Redesigning a minibinder against the flagellar protein FliT

The target is FliT from Sulfuricella: MSSAELIEQYDAIWRLTQKMLEAANQAEWDRLIELVQVRAALTDTLMKQENEDLWAREEQFRKGELIHKTLSADKEIKMLTEAWKGELQEILGSIGAEKKLLKAYETP

The starting binder has 84 residues: DSDEEDKKERKEEPRKEGSDDGFDGEDVAKVVKFKDKLKDLFKALWADTMRLFARFVSSGDDGSDDVDEEFEEWIDEAIDVFDF

In silico complex, binder last:
């Protein structure tokens, strides 16, 4: 695969990562999970096809730029997912608190 | 155990409600299952991020030492995902 085609693959990965960030921002977590799996397949294909030494300097710069944007988005996605994890933990805690209240109400 | 003790009749007639009170095992199982999905999500994302980071570094793009430190910090933070 040519370096130009590999750059297109990195660009597709970045665009997919933008969709992932959109899903995380809208709390569409099942969609995010699916998109991560799609991206992982793209990354796997890219890693198998990428050669190491045939990139022009401009192409190497573009690759680094695309990867950096993708990694930055991944960091933001992680932050959003951690916030949602906190919401789940709060829900589980609320279930526990209601159970205590019910026991106090039941127990004479 | 008549009227007053099961009392709660007033409130408890919501007994159906108490029973269908949102603590049935199905709701809890959904939350736990989704928690597991979150773990799988972070593992997959982390593995992908590491592969992409390795390509970034191996491309000879080392002029950004600060960038490398940021991504190493990100990697360390990803481990906290298991604190669920």
């Amino acid at each position: 695969m040519s370096s130009a085609e590999l750059i297109e693959q990195y660009d597709a990965i970045w665009r997919l990562t933008q969709k992932m960030l959109e899903a995380a921002n809208q709390a569409e977590w099942d969609r995010l999970i699916e998109l991560v799996q799609v991206r992982a397949a793209l990354t796997d294909t890219l890693m198998k096809q990428e050669n190491e030494d045939l990139w022009a300097r401009e192409e190497q710069f573009r690759k680094g730029e695309l990867i950096h944007k993708t990694l930055s988005a991944d960091k933001e996605i992680k932050m959003l997912t951690e916030a949602w994890k906190g919401e789940l933990q709060e829900i589980l805690g609320s279930i526990g608190a209601e159970k205590k209240l019910l026991k106090a109400y039941e127990t004479p | 155990d008549s009227d007053e003790e099961d009392k709660k009749e007033r409130k408890e007639e919501p007994r159906k409600e108490g029973s269908d009170d949102g603590f049935d095992g199905e709701d809890v199982a959904k939350v736990v299952k989704f928690k597991d999905k979150l773990k799988d999500l972070f593992k997959a994302l982390w593995a992908d991020t590491m592969r992409l980071f390795a390509r970034f570094v191996s491309s000879g793009d080392d002029g950004s030492d600060d960038v490398d430190e940021e991504f190493e910090e990100w990697i360390d933070e990803a481990i906290d995902v298991f604190d669920f």

The site is a largely helical surface where the target's hydrophobic I33, V36, L71, W84 and L88 mix with its charged D30, R39, D74 and K78. The binder meets it mainly with helix 3, helped by helix 4 and the loop residues F23 and F84. Every structure and binding effect described here is computed, not measured.

The first candidate carries K11→L, F56→V and V67→L, and my word for the prediction is neutral. On helix 3, the smaller V56 keeps the target's I67 but gives up G64 and H68, while L67 on helix 4 reaches the target's L71. Position 11 makes no lasting contact. Loss and gain may cancel, and the starting design remains the current lead.

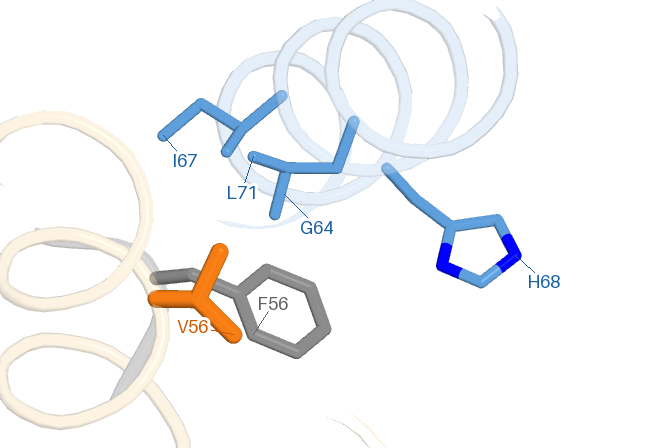
F56→V, with the old side chain gray, the new one orange and target G64, I67, H68 and L71 blue. In every panel, a dashed line is a polar contact in that particular model; the text counts only contacts that most of the models share.

Carrying L41→M, R55→E and F71→R, the binder is predicted to bind better than the current lead. Reversing the charge at 55, on helix 3, trades a salt bridge with the target's E50 for one with its K63, although E50 stays close. M41 exchanges target L32 for Q37, R71 leaves target L71, and the binder shifts. I cannot apportion the credit, and all three changes go forward.

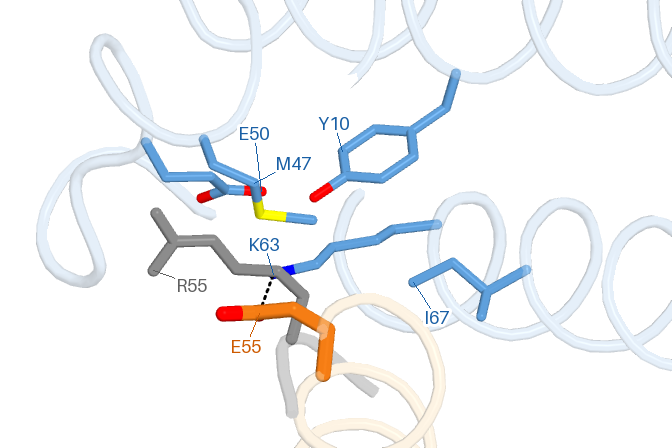
R55→E among target M47, E50, K63 and I67.

For V31→A, A44→I and L45→F, all on helix 3, the computed call is about unchanged. I44 picks up target V36, and the F45 ring extends to target D74, I77 and K78, but A31 falls short of target L88. The added packing may only offset what is lost, and nothing is kept.

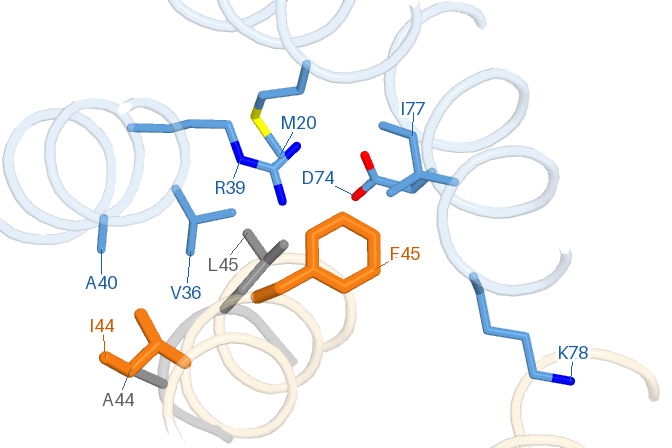
L45→F and A44→I with target M20, V36, R39, D74, I77 and K78.

Modelling suggests that M41→S, F53→K and F82→R together hinder recognition of the target. No reliable arrangement emerges, so I have only the old contacts: M41 lay against target I33, V36 and Q37, F53 against L71, and F82 against D74, K75 and K78. Making all three polar probably sacrifices hydrophobic packing.

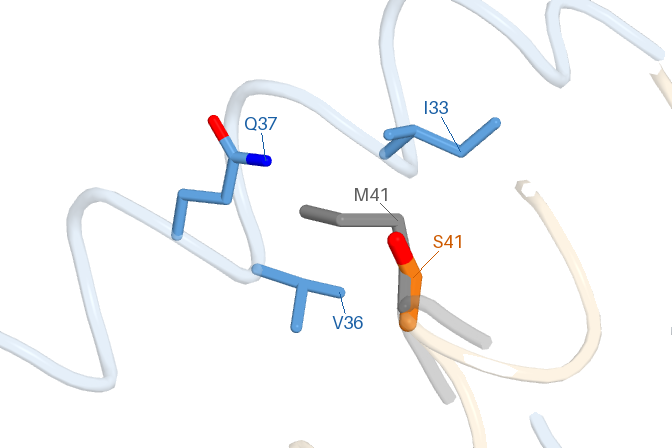
M41→S beside target I33, V36 and Q37.

After E9→R, D20→S and A44→T, the modelled interface is plausibly as stable as before. Positions 9, on helix 1, and 20, in a loop, do not engage the target. T44 gains target V36, as isoleucine did, while the binder's F42 loses target T81. The current lead stands.

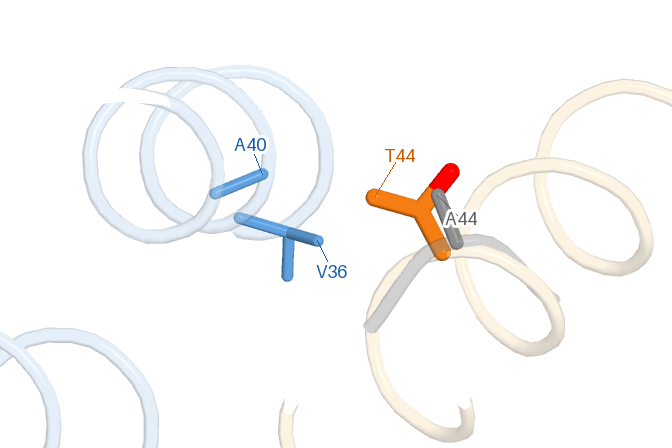
A44→T beside target V36 and A40.

If I had to sum up F53→Y, F56→V and F82→L, I would say far better, as predictions go. Y53 still rests on target L71, V56 keeps target I67 and H68, and L82 on helix 4 drops out of contact. The binder resettles, bringing F34 onto target L88 and K37 into a salt bridge with target D30. Shedding bulky rings may let it seat better, though no change is isolated and F56→V was earlier part of a neutral set. This becomes the current lead.

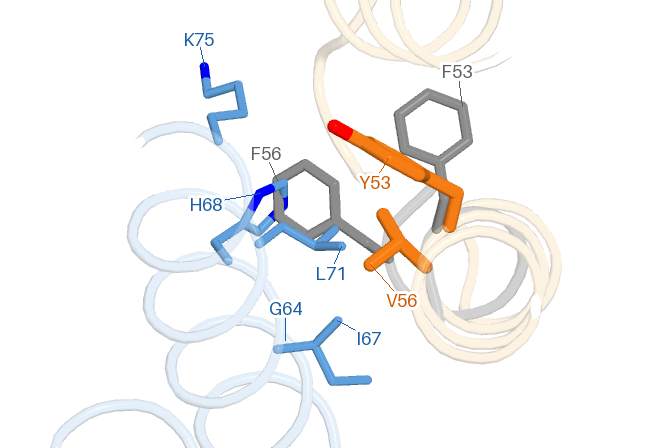
F56→V and F53→Y with target G64, I67, H68, L71 and K75.

Carrying E55→M alone, the binder is expected to bind far worse than the current lead. Methionine finds packing on target Y10, T43, L46 and M47 but forfeits the salt bridge to K63, and contacts loosen elsewhere. I infer that a charge partner matters more here than extra hydrophobic surface.

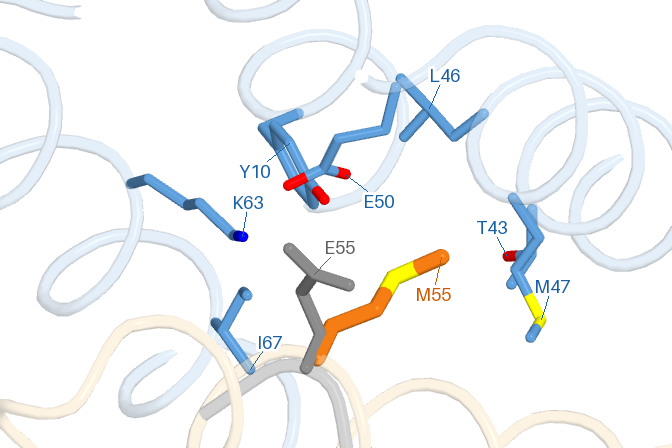
E55→M among target Y10, T43, L46, M47, E50 and K63.

For K35→Q, F42→M and R51→M, the call is greatly weakened predicted binding. The candidate cannot be placed with confidence. Before, K35 grazed target L88 and L92, F42 leaned on target K78, and R51 paired with target D44. Losing that salt bridge could contribute, but any of these helix 3 changes might be responsible.

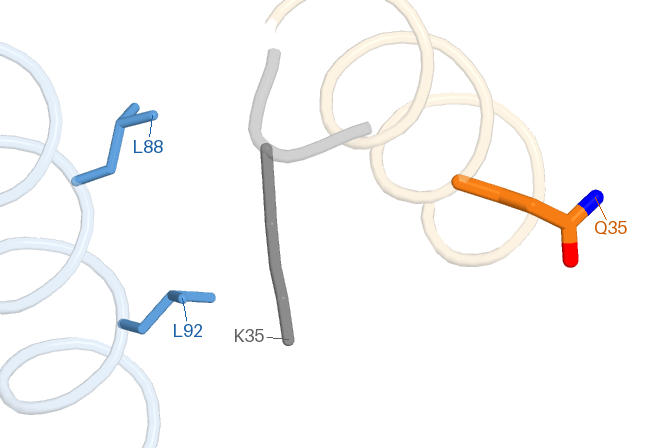
K35→Q, laid onto the earlier design's pose, near target L88 and L92.

Our model suggests that K35→D severely hinders recognition. Where lysine only brushed target L88 and L92, aspartate turns up against target V36 and A40, paired with R39, in a different binding arrangement. An acid here may favor a poorer way of docking, which the light original contacts would hardly have foretold.

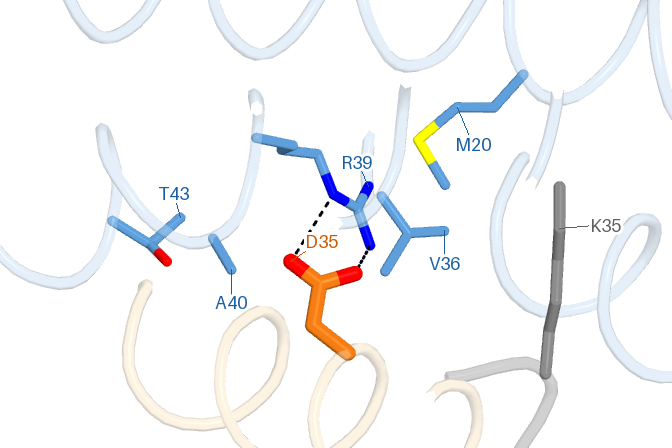
K35→D, with the old binder laid onto the new pose, near target V36, R39 and A40.

After L38→H, the computed interface is plausibly more stable. This helix 3 position stays against target W84 and K85, gives up L88, and now hydrogen bonds to the backbone of target T81. Histidine offers both a flat face and a polar edge, which probably suits a spot with an available backbone group. H38 joins the current lead.

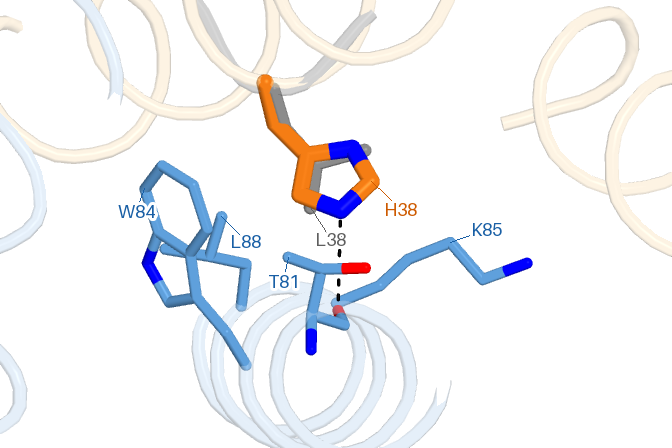
L38→H with target T81, W84, K85 and L88.

My verdict on L52→V is far worse in prediction. Leucine reached from helix 3 to target I67, T70 and L71, and with valine no dependable complex appears. Valine is shorter and less comfortable in a helix, and either could explain the loss.

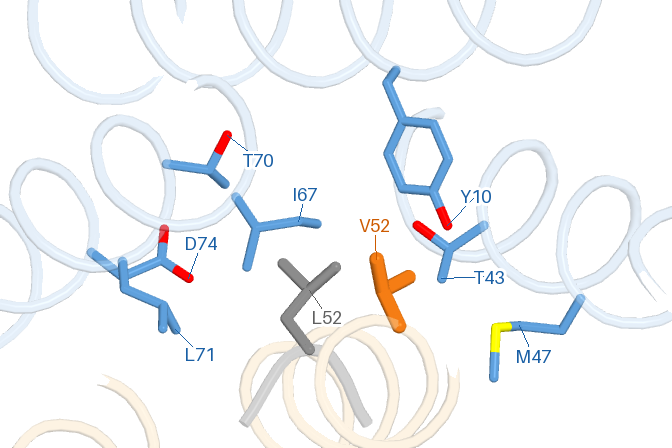
L52→V among target T43, M47, I67, T70 and L71.

Carrying D21→G, F42→M and F84→N, the binder is predicted to bind far worse. Loop position 21 stays out of contact, and M42 actually sits more firmly on target K78 and T81. At the binder's end, however, N84 abandons the packing that F84 made on target K85, L88 and Q89. That is a likely cost, though the binder's L52 also slips off target T70 and L71.

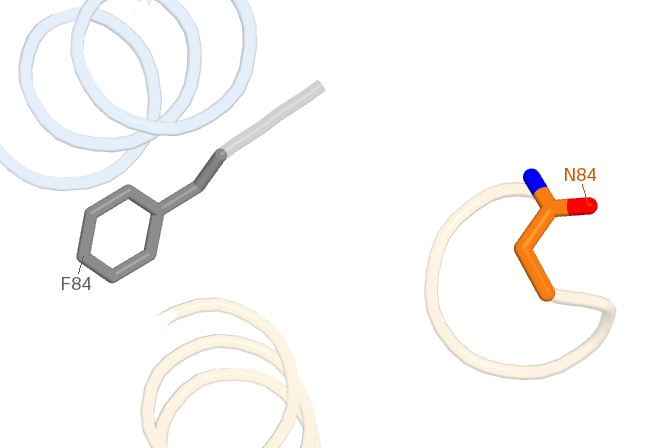
F84→N, with the old binder laid onto the new pose and no target residue near enough to draw.

For D48→T, E73→A and F84→I, the computed call is weakened binding. T48, on helix 3, still touches target R39 and T43 but loses aspartate's salt bridge and hydrogen bonds. I84 fails to hold the patch that phenylalanine covered, and position 73 only skims target K78 either way. Either loss could account for the result.

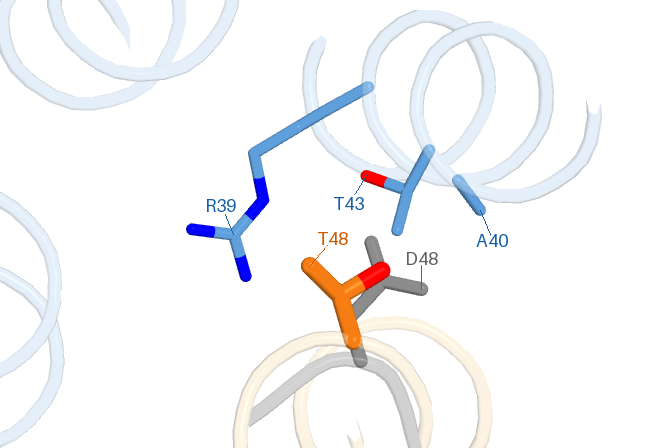
D48→T beside target R39, A40 and T43.

The model suggests that E70→D has little effect on recognition. On helix 4, the shorter acid keeps both the packing and the salt bridge with target K75, so either length seems to serve. The current lead retains E70.

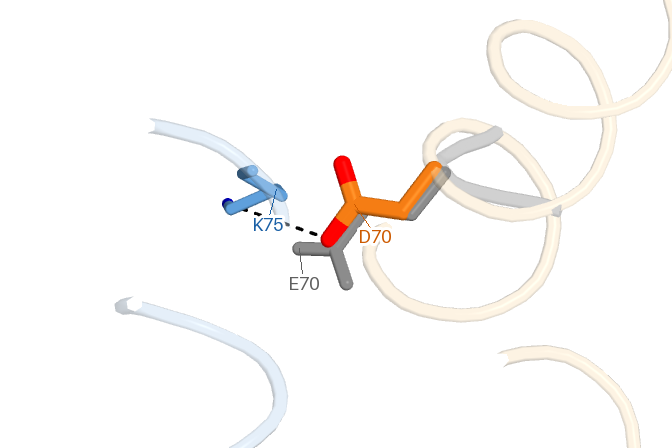
E70→D beside target K75.

After E5→T, F34→N and L45→F, the predicted interface is plausibly more stable. L45 had only glancing contacts, whereas F45 settles against target M20, V36, D74, I77 and K78, and the binder's T49 gains a hydrogen bond to target R39. N34 keeps target L88 but releases D30 and W84, and position 5 makes no lasting contact. Filling the space at 45 is an attractive explanation, but that change was earlier part of a neutral set and is never tested alone. All three go forward.

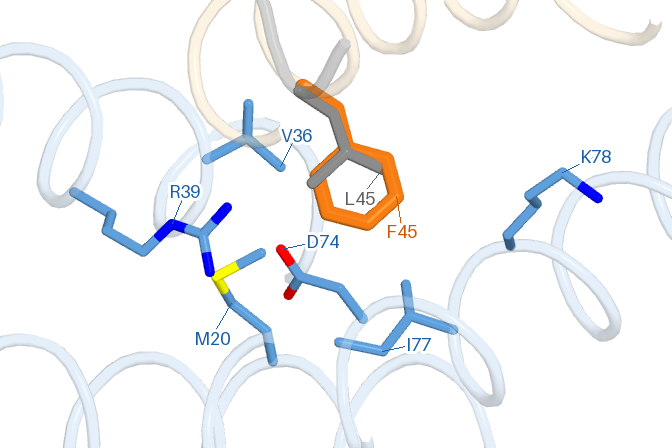
L45→F among target M20, V36, R39, D74, I77 and K78.

Summed up briefly, D6→K, K7→V and F42→M are predicted to be far worse. Positions 6 and 7, on helix 1, had no regular target partners, and F42 merely grazed target T81. The candidate has no trustworthy placement, and the contacts do not explain why.

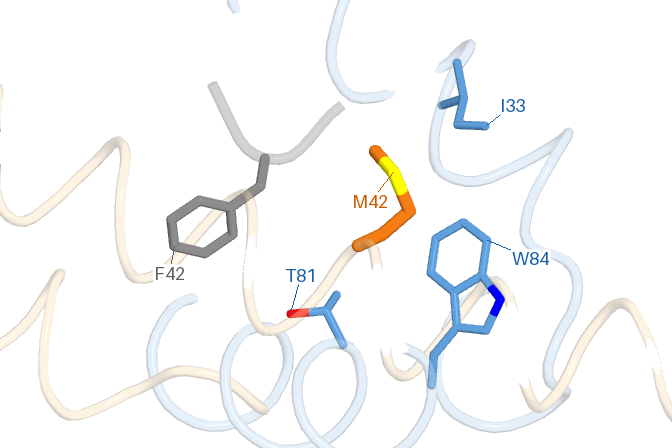
F42→M, laid onto the earlier design's pose, near target I33, T81 and W84.

Carrying T49→S, the binder is expected to bind worse than the current lead. Serine keeps the hydrogen bond from helix 3 to target D74 but loses the packing there and the bond to target R39. Threonine's methyl group probably both fills space and orients the hydroxyl, and T49 stays.

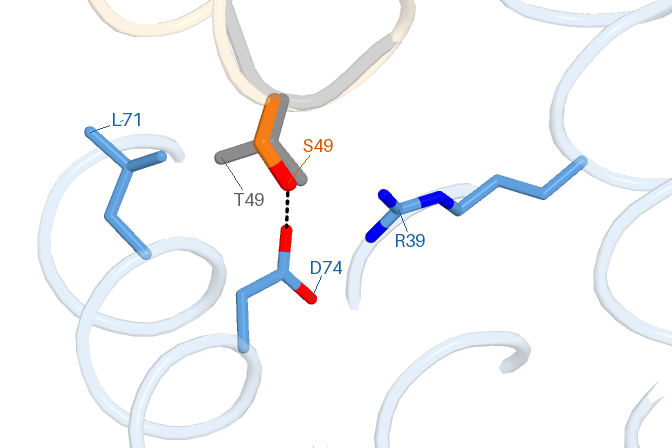
T49→S with target R39, L71 and D74.

The best design overall carries E5→T, F34→N, L38→H, L41→M, L45→F, F53→Y, R55→E, F56→V, F71→R and F82→L. It is predicted to bind far better than the start, with a confidently modelled interface.

Its sequence is: DSDETDKKERKEEPRKEGSDDGFDGEDVAKVVKNKDKHKDMFKAFWADTMRLYAEVVSSGDDGSDDVDEEREEWIDEAIDVLDF

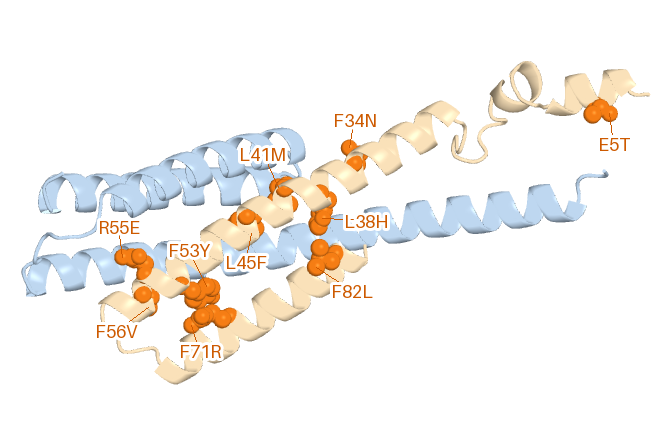
The whole final complex, with the target pale blue, the binder pale orange and the side chains that differ from the start as orange spheres.

Against this target, the predictions favor a binder whose helix 3 combines hydrophobic packing with well-placed polar groups. The clearest evidence comes from single changes. These favor histidine at 38 for the backbone of target T81, threonine at 49 between target R39 and D74, leucine at 52 against target L71, and glutamate at 55 for target K63. An acid of either length at 70 pairs with target K75.

Grouped changes give more tentative support to methionine at 41 and phenylalanine at 45 around target V36, aspartate at 48 for target R39 and T43, and phenylalanine at 84 over target K85, L88 and Q89. Bulk is not always rewarded, since the largest predicted gain comes with smaller side chains at 56 and 82 alongside tyrosine at 53.

In the binder, the predictions argue against aspartate at 35, trimming 49 or 52, and methionine at 55. They also counsel caution about replacing F84 or making 41, 53 and 82 polar together. Methionine at 42 is suspect too: every candidate carrying it is predicted to bind far worse, although none carries it alone.